# Antibody mutants against a peptidase S9 from Indibacter alkaliphilus

The target was the prolyl oligopeptidase active site region of peptidase S9 from Indibacter alkaliphilus.

Target sequence: MDKLYTLSDPQIAPDGKSILVVVAKPDTLTNKFKSSIHQVDIATQSSQQLTFDRVSVSSPKWSPSGTQMAFIAADAEKKSQIFVLTMAGGEAKQITNSPTGVLVFSWRPDGKMIAFSQFDEVANKKK

Starting antibody Fv, with VH and VL each numbered sequentially: VH: EVQLVESGGGLIQPGGSLRLSCAASGLTISHYDMHWVRQAPGKGLEWVSVLDTEGKTNYADSVKGRFTISRNNSKNTLYLQMNSLRAEDTAIYYCARAFLDYLASWGQGTLVTVSS VL: DIQMTQSPSSVSASVGDRVTITCRASQGDSSRLAWYQQKPGKAPQLLIYATTSLQSGVPPRFSGSGSGTDFTLTITSLQPEDFASYYCQQTSSGGRLTFGGGTKVEIK

Here is the predicted structure of the unmutated complex.
């Protein structure tokens, strides 16, 4: 039985040579998709899986220098958080601890900070 | 951050056996294609073997049938079992991790000397 | 297997010189060529991948080019820290790798 993959949310690297893409694969046991983020080299079309052992991931964004990627994934309490990994490096690190979950984010142009919004159960807050 | 550390090299007589180890930290080796590359003293680089993320293996013709690449995921360690060693197997053996099909991370190497 | 012919085997040059190293593959139209730098006593390090892409932290004086079977590494202004051996590498099916014979760059 063939499996259908979906590709979404392409993000061209600052140097124009790579793309981040969300790959979603059906999980026939849950009738849901599981997703991971991959880096694709444009010239060779070689790909490298960047995220592992997660139910879903979304919103990949290159840092301005292209040396890091940030993305949204669930923490242990099922809340959306921002994770960052260094390209060609090891494991992603969680950098937010939002009690309500992260909605959207962007890199500051110097690559040293991330601004994000979160769901509001107490008050509107932005970092 | 990412670190690959080889061990198990040494002096062995021809026909002997050694097992090299490559302990990884800062990454999970089963997520990447893992390679062994060797370099005889004063010589160039020679590819030896690969173990891919699906567990498939491949070998240089010069070592096929004598060397076996494997890993232990719970120890996050890659191995090279070397049997029927010959003098021409004398080299520094490097463990390397692929990223986009290129060897982006290398260990420091471990020396294997095969001599009577 | 793909054979890689790398030349020259050595070059002696002055600081500031342009140095060109070539590799020729025995077959194929491959975009999967890499270049590695190895300083004396150290493990190799990835310098260029996918023929033209610089690895993070590699100075812009390094560049890669080529297509088909002919590939070139260029150092446009040689610096003292560029004293090293350089190897090209191509990937074939099954994850098999082939290295060029290497080029030793010596600084006068």
């Amino acid at each position: 039985m063939d499996k259908l993959y979906t590709l979404s949310d392409p993000q061209i690297a600052p140097d124009g040579k790579s793309i981040l893409v969300v790959v979603a694969k059906p999980d026939t046991l849950t009738n849901k998709f599981k997703s991971s983020i991959h880096q694709v080299d444009i010239a060779t079309q070689s790909s490298q899986q960047l995220t592992f052992d997660r139910v879903s991931v979304s919103s990949p964004k290159w840092s301005p220098s292209g040396t890091q990627m940030a993305f949204i994934a669930a923490d242990a309490e099922k809340k959306s958080q921002i994770f960052v990994l260094t390209m060609a490096g090891g494991e992603a690190k969680q950098i937010t601890n939002s009690p309500t979950g992260v909605l959207v984010f962007s890199w500051r142009p110097d690559g040293k900070m991330i601004a994000f919004s979160q769901f509001d159960e107490v008050a509107n807050k932005k970092k | 951050e990412v670190q690959l550390v080889e061990s198990g090299g040494g002096l062995i007589q021809p026909g002997g056996s050694l097992r090299l180890s490559c302990a990884a930290s800062g990454l999970t080796i089963s997520h990447y294609d893992m390679h062994w590359v060797r370099q005889a003293p004063g010589k160039g680089l020679e590819w030896v073997s690969v173990l891919d993320t699906e567990g498939k293996t491949n070998y240089a013709d010069s070592v096929k049938g004598r060397f076996t690449i494997s890993r232990n995921n719970s120890k996050n360690t890659l191995y090279l079992q070397m049997n029927s060693l010959r003098a021409e197997d004398t080299a520094i053996y490097y463990c390397a991790r692929a990223f986009l099909d290129y060897l982006a991370s290398w260990g420091q190497g471990t020396l294997v000397t095969v001599s009577s | 297997d793909i054979q890689m012919t790398q030349s020259p085997s050595s070059v002696s040059a002055s600081v500031g010189d342009r140095v060109t190293i070539t590799c020729r593959a025995s077959q194929g139209d491959s975009s999967r060529l890499a270049w590695y730098q190895q300083k004396p006593g150290k493990a190799p390090q990835l310098l260029i991948y996918a023929t033209t892409s610089l690895q993070s932290g590699v100075p812009p004086r390094f560049s890669g080019s080529g297509s088909g079977t002919d590939f070139t590494l260029t150092i446009t202004s040689l610096q003292p820290e560029d004293f090293a051996s350089y190897y090209c590498q191509q990937t074939s099916s099954g994850g098999r790798l082939t290295f060029g014979g290497g080029t030793k760059v010596e600084i006068k």

Every structure and binding outcome described here was predicted by computation, and none was measured.

## 1. VL Asp29 and Ser31

The first mutant had isoleucine in place of VL Asp29 and glutamine in place of VL Ser31, both in CDR-L1. Asp29 had made no lasting contact with the target, while Ser31 had rested against target Thr44.

Predicted affinity went up, and the mutant became the running best. Ile29 also stayed clear of the target, and Gln31 only brushed target Ala43 and Thr44. These contacts did not explain the gain, and neither mutation could be credited separately.

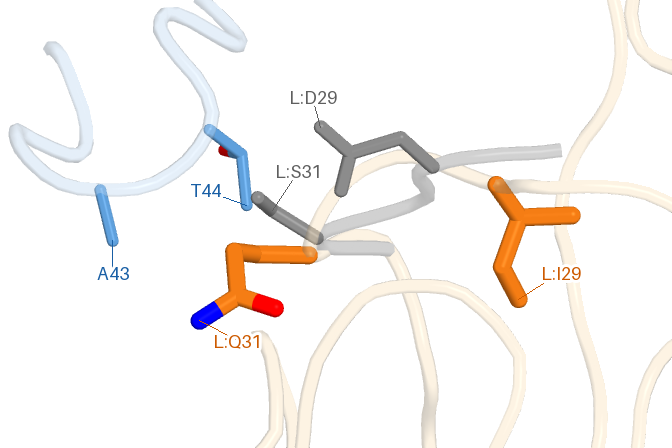
Glutamine in place of VL Ser31 and isoleucine in place of VL Asp29, with target Ala43 and Thr44; old side chains are gray, new ones orange and target residues blue. The close-ups each come from a single predicted structure, whose polar contacts are dashed; the discussion ignores those that don't recur across predictions.

## 2. VH Ala98

Glutamine was put in place of VH Ala98, a CDR-H3 residue that had grazed target Gln48.

As far as binding went, the mutation was predicted to be beneficial, and it joined the running best. Gln98 itself still only grazed Gln48. Elsewhere, VH Gly26 gained a backbone-to-backbone hydrogen bond with target Glu91, VH Tyr32 packed against target Phe52, and VH Arg97 bonded to the backbone of target Gly89, although VH Leu100 lost contact with target Gln39. The benefit was probably indirect, arising from how the neighboring loops settled.

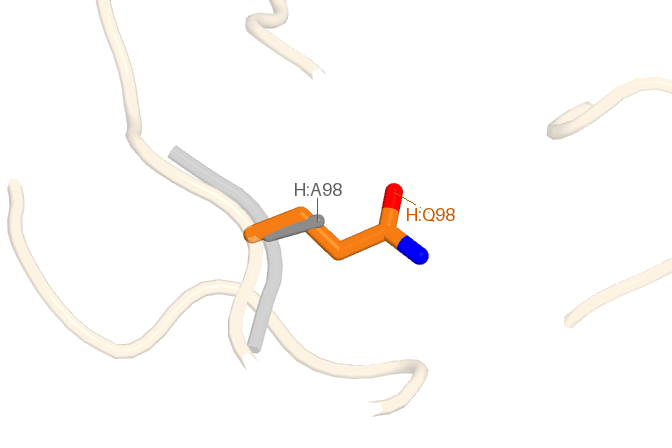
Glutamine in place of VH Ala98, with no target residue near enough to be drawn.

## 3. VL Tyr49

This mutant carried aspartate in place of VL Tyr49, a framework residue in slight contact with target Asp41.

The predicted consequence was much worse binding, and the running best was kept. The mutant could not be placed on the target with confidence. A carboxylate near Asp41 may have been repelled, and removing the aromatic ring may also have deprived nearby loops of support.

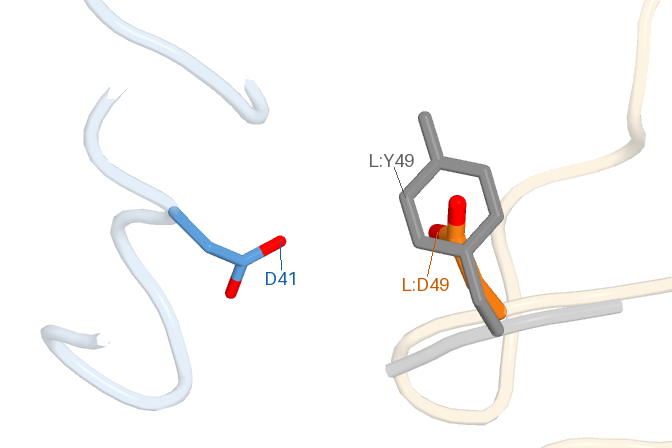
Aspartate in place of VL Tyr49, overlaid on the earlier design's pose, with target Asp41.

## 4. VH Leu27 and Phe99

Phenylalanine in place of VH Leu27 was combined with serine in place of VH Phe99. Leu27, in CDR-H1, had skimmed target Glu91. Phe99, in CDR-H3, had packed against target Gln48, Leu50 and Ala88.

The computed effect was unfavorable for binding, and neither mutation was retained. Phe27 lightly touched target Gly90 and Glu91, Ser99 kept just a faint contact with Gln48, and VH Arg97 lost its hydrogen bond to the Ala88 backbone. A small polar side chain probably could not cover the largely nonpolar patch beneath the ring, though Phe27 may have contributed to the loss.

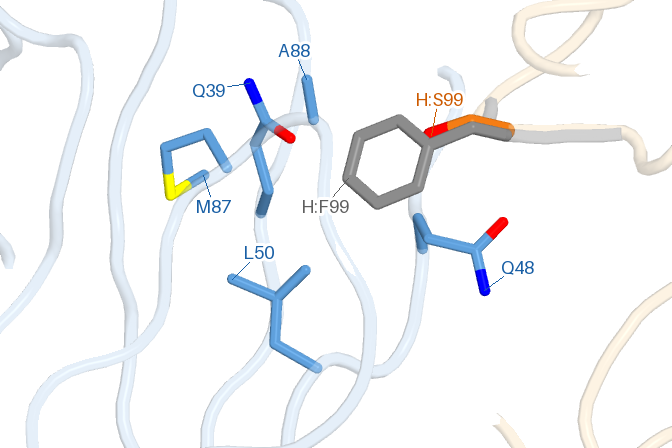
Serine in place of VH Phe99, with target Gln39, Gln48, Leu50, Met87 and Ala88.

## 5. VH Asp101 and VL Gln31

Here arginine stood in place of VH Asp101, and alanine in place of VL Gln31. Asp101, in CDR-H3, had hydrogen-bonded to target Ser46, while Gln31 had brushed target Ala43 and Thr44.

With these mutations made, predicted binding went down, and the running best stood. Arg101 still bonded to Ser46 and also packed against it, while Ala31 packed against Ala43. The contacts gave no clear reason for the decline. The site may have preferred a short acidic side chain at VH 101, but that mutation was not tested alone.

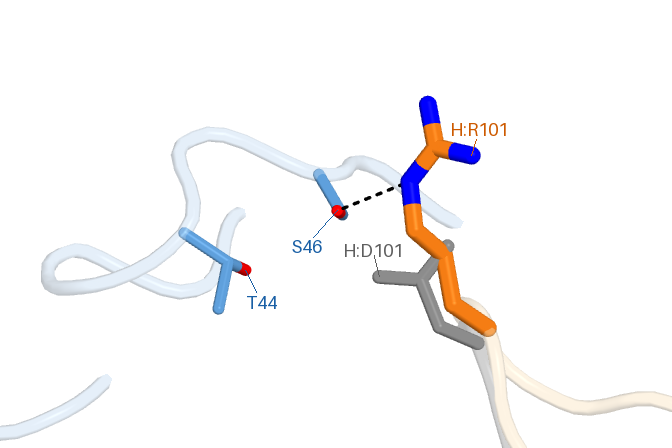
Arginine in place of VH Asp101, with target Thr44 and Ser46.

## 6. VH Gln98 and VL Thr52

Alanine returned in place of VH Gln98, alongside serine in place of VL Thr52. Gln98 had grazed target Gln48. Thr52, in CDR-L2, had held target Lys17 through both backbone and side-chain hydrogen bonds.

Predicted affinity was down, so both mutations were dropped. Ala98 still grazed Gln48, and Ser52 kept only the backbone bond to Lys17. The contacts of VH Tyr32 with target Phe52 and of VH Arg97 with target Gly89, which had arrived with Gln98, disappeared. This supported an indirect role for the glutamine, although the reduced hold on Lys17 could also have mattered.

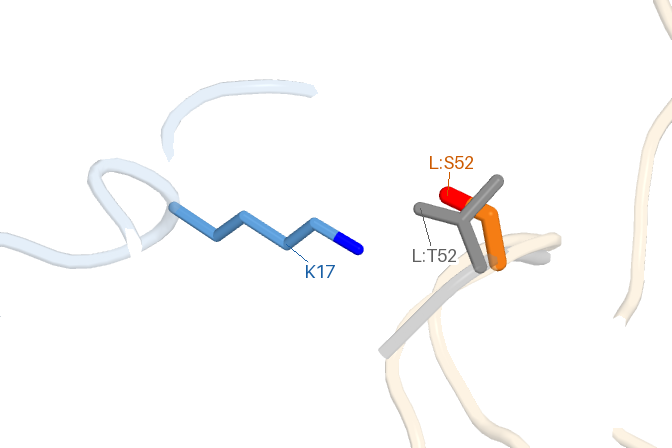
Serine in place of VL Thr52, with target Lys17.

## 7. VL Ser53

Phenylalanine was introduced in place of VL Ser53, a CDR-L2 residue that had just reached target Lys17.

For binding to the target, this was predicted to be highly detrimental, and the running best remained. Phe53 packed against Lys17, but VL Thr52 lost its backbone bond to that lysine. Farther away, VH Val2 left target Gly89, and VH Gly26 lost its bond to target Glu91. The ring seemed to have shifted the antibody, gaining local packing at the cost of established contacts.

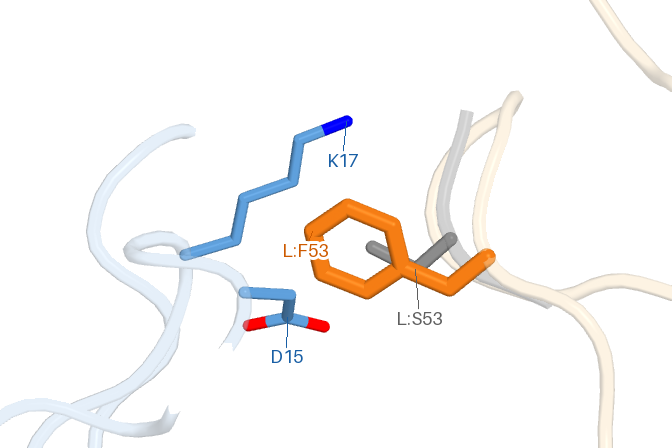
Phenylalanine in place of VL Ser53, with target Asp15 and Lys17.

## 8. VH Gly26 and VL Ser53

This mutant had histidine in place of VH Gly26 and tryptophan in place of VL Ser53. Gly26, in CDR-H1, had bonded backbone to backbone with target Glu91, and Ser53 had lain at the edge of target Lys17.

In the prediction, binding worsened, and the mutant was set aside. His26 only skimmed target Gly90 and Glu91. Trp53 packed against Lys17 and target Ala43, while VL Thr52 lost its hydrogen bonds to Lys17. Both aromatic residues at VL 53 thus appeared to disturb their neighbor's grip. Size alone did not explain the penalty, since this mutant suffered less than the one with phenylalanine.

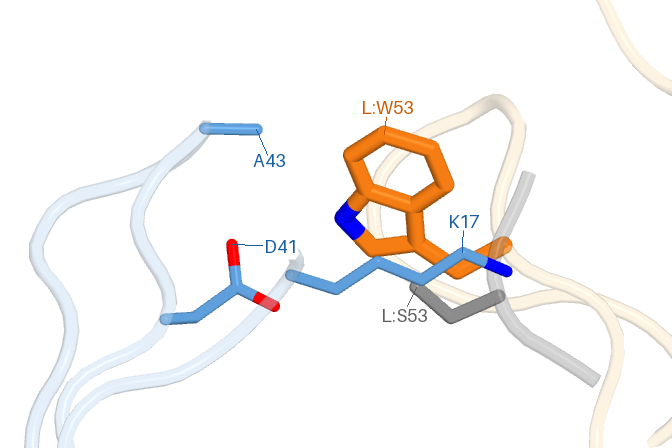
Tryptophan in place of VL Ser53, with target Lys17, Asp41 and Ala43.

## 9. VH Phe99 and VL Ala50

Isoleucine was placed at two sites, in place of VH Phe99 and of VL Ala50. Phe99 had covered target Gln48, Leu50 and Ala88. Ala50, in CDR-L2, had lightly touched target Asp41 and Thr44.

The modelled effect on binding was strongly unfavorable, leaving the running best unchanged. Ile99 reached Gln48 and Ala88 but not Leu50, and Ile50 pressed against Asp41. VL Ser53 gained a hydrogen bond to target Lys17 as VL Thr52 lost its backbone bond there. The shorter reach at VH 99 and the hydrophobic bulk beside a carboxylate were both plausible causes.

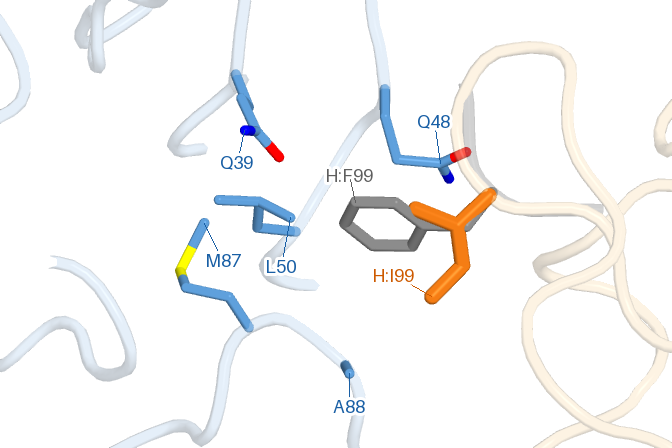
Isoleucine in place of VH Phe99, with target Gln39, Gln48, Leu50, Met87 and Ala88.

## 10. VH Thr28 and Phe99

Serine in place of VH Thr28 accompanied aspartate in place of VH Phe99. Thr28, in CDR-H1, had made glancing contact with target Glu91, while Phe99 had lain on target Gln48, Leu50 and Ala88.

With this pair, predicted binding fell steeply, and neither mutation was carried forward. No reliable bound arrangement emerged. The aspartate was the likelier cause, because burying a charge against nonpolar groups is costly, whereas serine differs from threonine by just a methyl group.

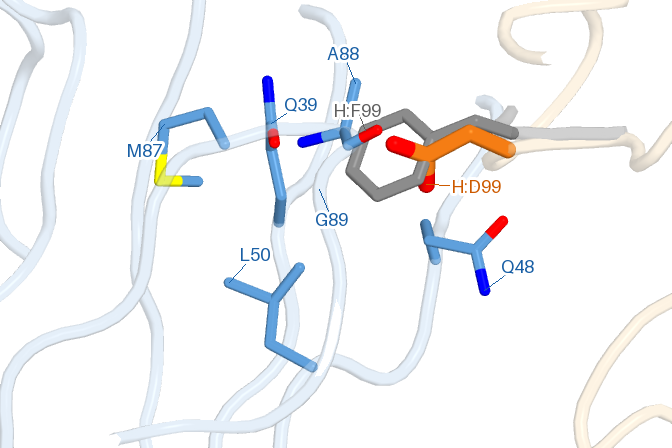
Aspartate in place of VH Phe99, overlaid on the earlier design's pose, with target Gln39, Gln48, Leu50, Met87, Ala88 and Gly89.

## 11. VH Phe99

The sole mutation was aspartate in place of VH Phe99, whose ring had contacted target Gln48, Leu50 and Ala88.

Predicted affinity was sharply down, and the running best stayed. Again the position of the antibody on the target was uncertain. Aspartate was therefore sufficient for a large loss without any change at VH Thr28. Together with the serine and isoleucine mutants, this suggested that the patch favored a broad, nonpolar ring.

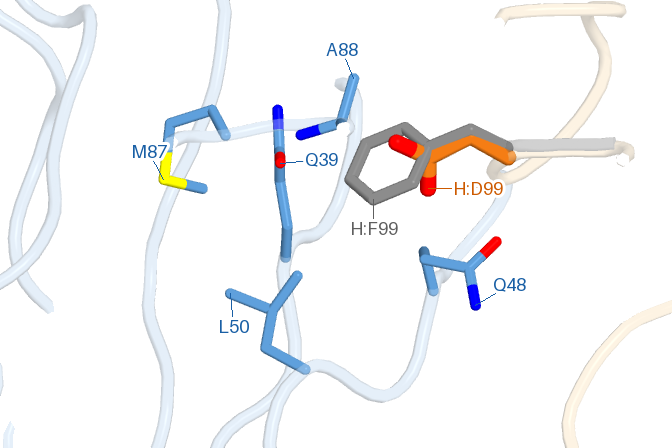
Aspartate alone in place of VH Phe99, overlaid on the earlier design's pose, with target Gln39, Gln48, Leu50, Met87 and Ala88.

## 12. VH Arg97 and Leu100

In CDR-H3, phenylalanine went in place of VH Arg97 and serine in place of VH Leu100. Arg97 had hydrogen-bonded to the backbone of target Ala88 and Gly89. Leu100 had packed along the target strand at Ser46, Ser47 and Gln48, and its backbone had bonded to Gln48.

As far as predicted binding went, the pair was roughly neutral and did not displace the running best. Phe97 packed against Ala88 and Gly89, while Ser100 kept only the backbone bond. VH Thr28 gained a backbone bond to target Glu91 as VH Gly26 lost its own, and VH Tyr32 took over from VH Val2 against Gly89. New contacts apparently offset the lost ones.

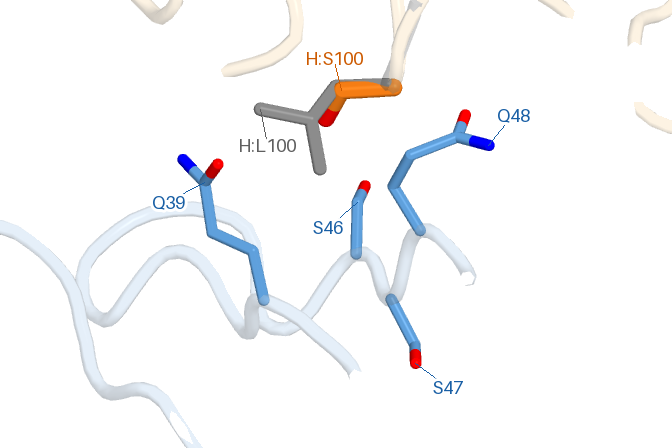
Serine in place of VH Leu100, with target Gln39, Ser46, Ser47 and Gln48.

## 13. VH Leu100 and Asp101

This mutant had valine in place of VH Leu100 and isoleucine in place of VH Asp101. Leu100 had lain along target Ser46 to Gln48, and Asp101 had hydrogen-bonded to Ser46.

The computed consequence was weaker binding, and the mutant was discarded. Val100 lost contact with target Ser47 but retained the rest, including the backbone bond to Gln48. Ile101 packed against target Thr44 and Ser46 without a hydrogen bond. Since serine at VH 100 had been tolerated in another pairing, suspicion fell mainly on the loss of aspartate, whose carboxylate suits these hydroxyl-bearing residues.

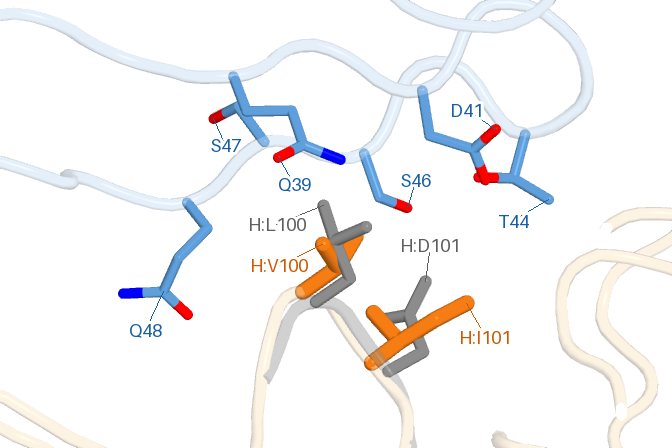
Valine in place of VH Leu100 and isoleucine in place of VH Asp101, with target Gln39, Asp41, Thr44, Ser46, Ser47 and Gln48.

## 14. VH Ser30 and VL Thr52

Arginine in place of VH Ser30 was paired with aspartate in place of VL Thr52. Ser30, in CDR-H1, had had no steady partner on the target, while Thr52 had hydrogen-bonded to target Lys17.

The predicted effect was favorable for binding, and both mutations entered the running best. Arg30 formed a salt bridge with target Asp53. Asp52 formed one with Lys17 and preserved the backbone bond. VH Thr28 also gained a backbone bond to target Glu91, while VH Tyr32 left target Gln48. Complementary charges probably accounted for the gain, though their separate shares were unknown.

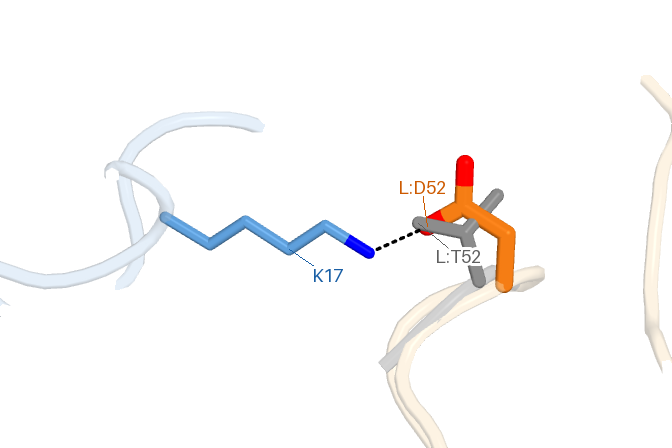
Aspartate in place of VL Thr52, with target Lys17.

## 15. VH Gly26

Lysine was tried in place of VH Gly26, whose backbone had bonded to that of target Glu91.

With this mutation, predicted binding stayed about level, and the running best was retained. Lys26 only brushed target Gly90 and Glu91, forming no salt bridge. The backbone bond was lost, as was the packing of VH Val2 against target Gly89 and of VL Gln31 against target Ala43. These contacts seemed dispensable here, and merely placing a positive charge near a glutamate brought no predicted gain.

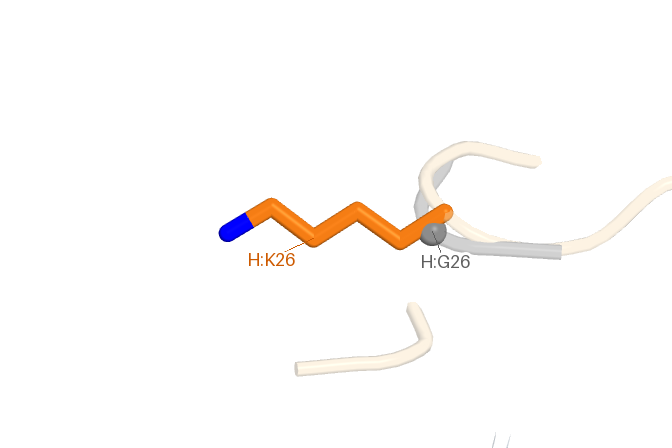
Lysine in place of VH Gly26, with no target residue near enough to be drawn.

## The final design and the target's preferences

The best design overall was mutant 14, which had a confidently modelled interface and was predicted to bind far better than the start. It carried Arg30 and Gln98 in VH, and Ile29, Gln31 and Asp52 in VL.

Final sequence: VH: EVQLVESGGGLIQPGGSLRLSCAASGLTIRHYDMHWVRQAPGKGLEWVSVLDTEGKTNYADSVKGRFTISRNNSKNTLYLQMNSLRAEDTAIYYCARQFLDYLASWGQGTLVTVSS VL: DIQMTQSPSSVSASVGDRVTITCRASQGISQRLAWYQQKPGKAPQLLIYATDSLQSGVPPRFSGSGSGTDFTLTITSLQPEDFASYYCQQTSSGGRLTFGGGTKVEIK

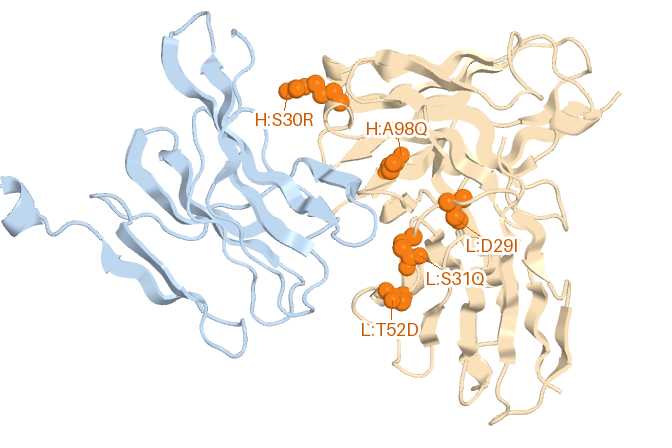
The whole final complex, with the target pale blue, the antibody pale orange and the side chains that differ from the start as orange spheres.

The predictions favored an interface centered on CDR-H3. The clearest preference was for phenylalanine at VH 99, covering target Gln39, Gln48, Leu50 and Ala88. Beside it, they favored aspartate at VH 101, bonded to target Thr44 and Ser46, and glutamine at VH 98, which seemed to act indirectly. The backbone bond from VH 100 to target Gln48 persisted with leucine, valine or serine. The target's Ala88–Gly89 loop accepted hydrogen bonds from VH Arg97 or, in one paired mutant, packing from phenylalanine.

Around this center, the predictions favored matched charges, tested only together: arginine at VH 30 for target Asp53, and aspartate at VL 52 for target Lys17. In the final model, VH His31 contacted target Phe52 and Asp53, VH Gly26 and Thr28 bonded to target Glu91, and VL Gln31 and Arg32 rested on target Ala43 and Thr44.

The predictions argued against smaller or charged residues at VH 99, aspartate in place of VL Tyr49 near target Asp41, and aromatic rings at VL 53, where added packing came at the expense of the neighboring backbone bond to target Lys17.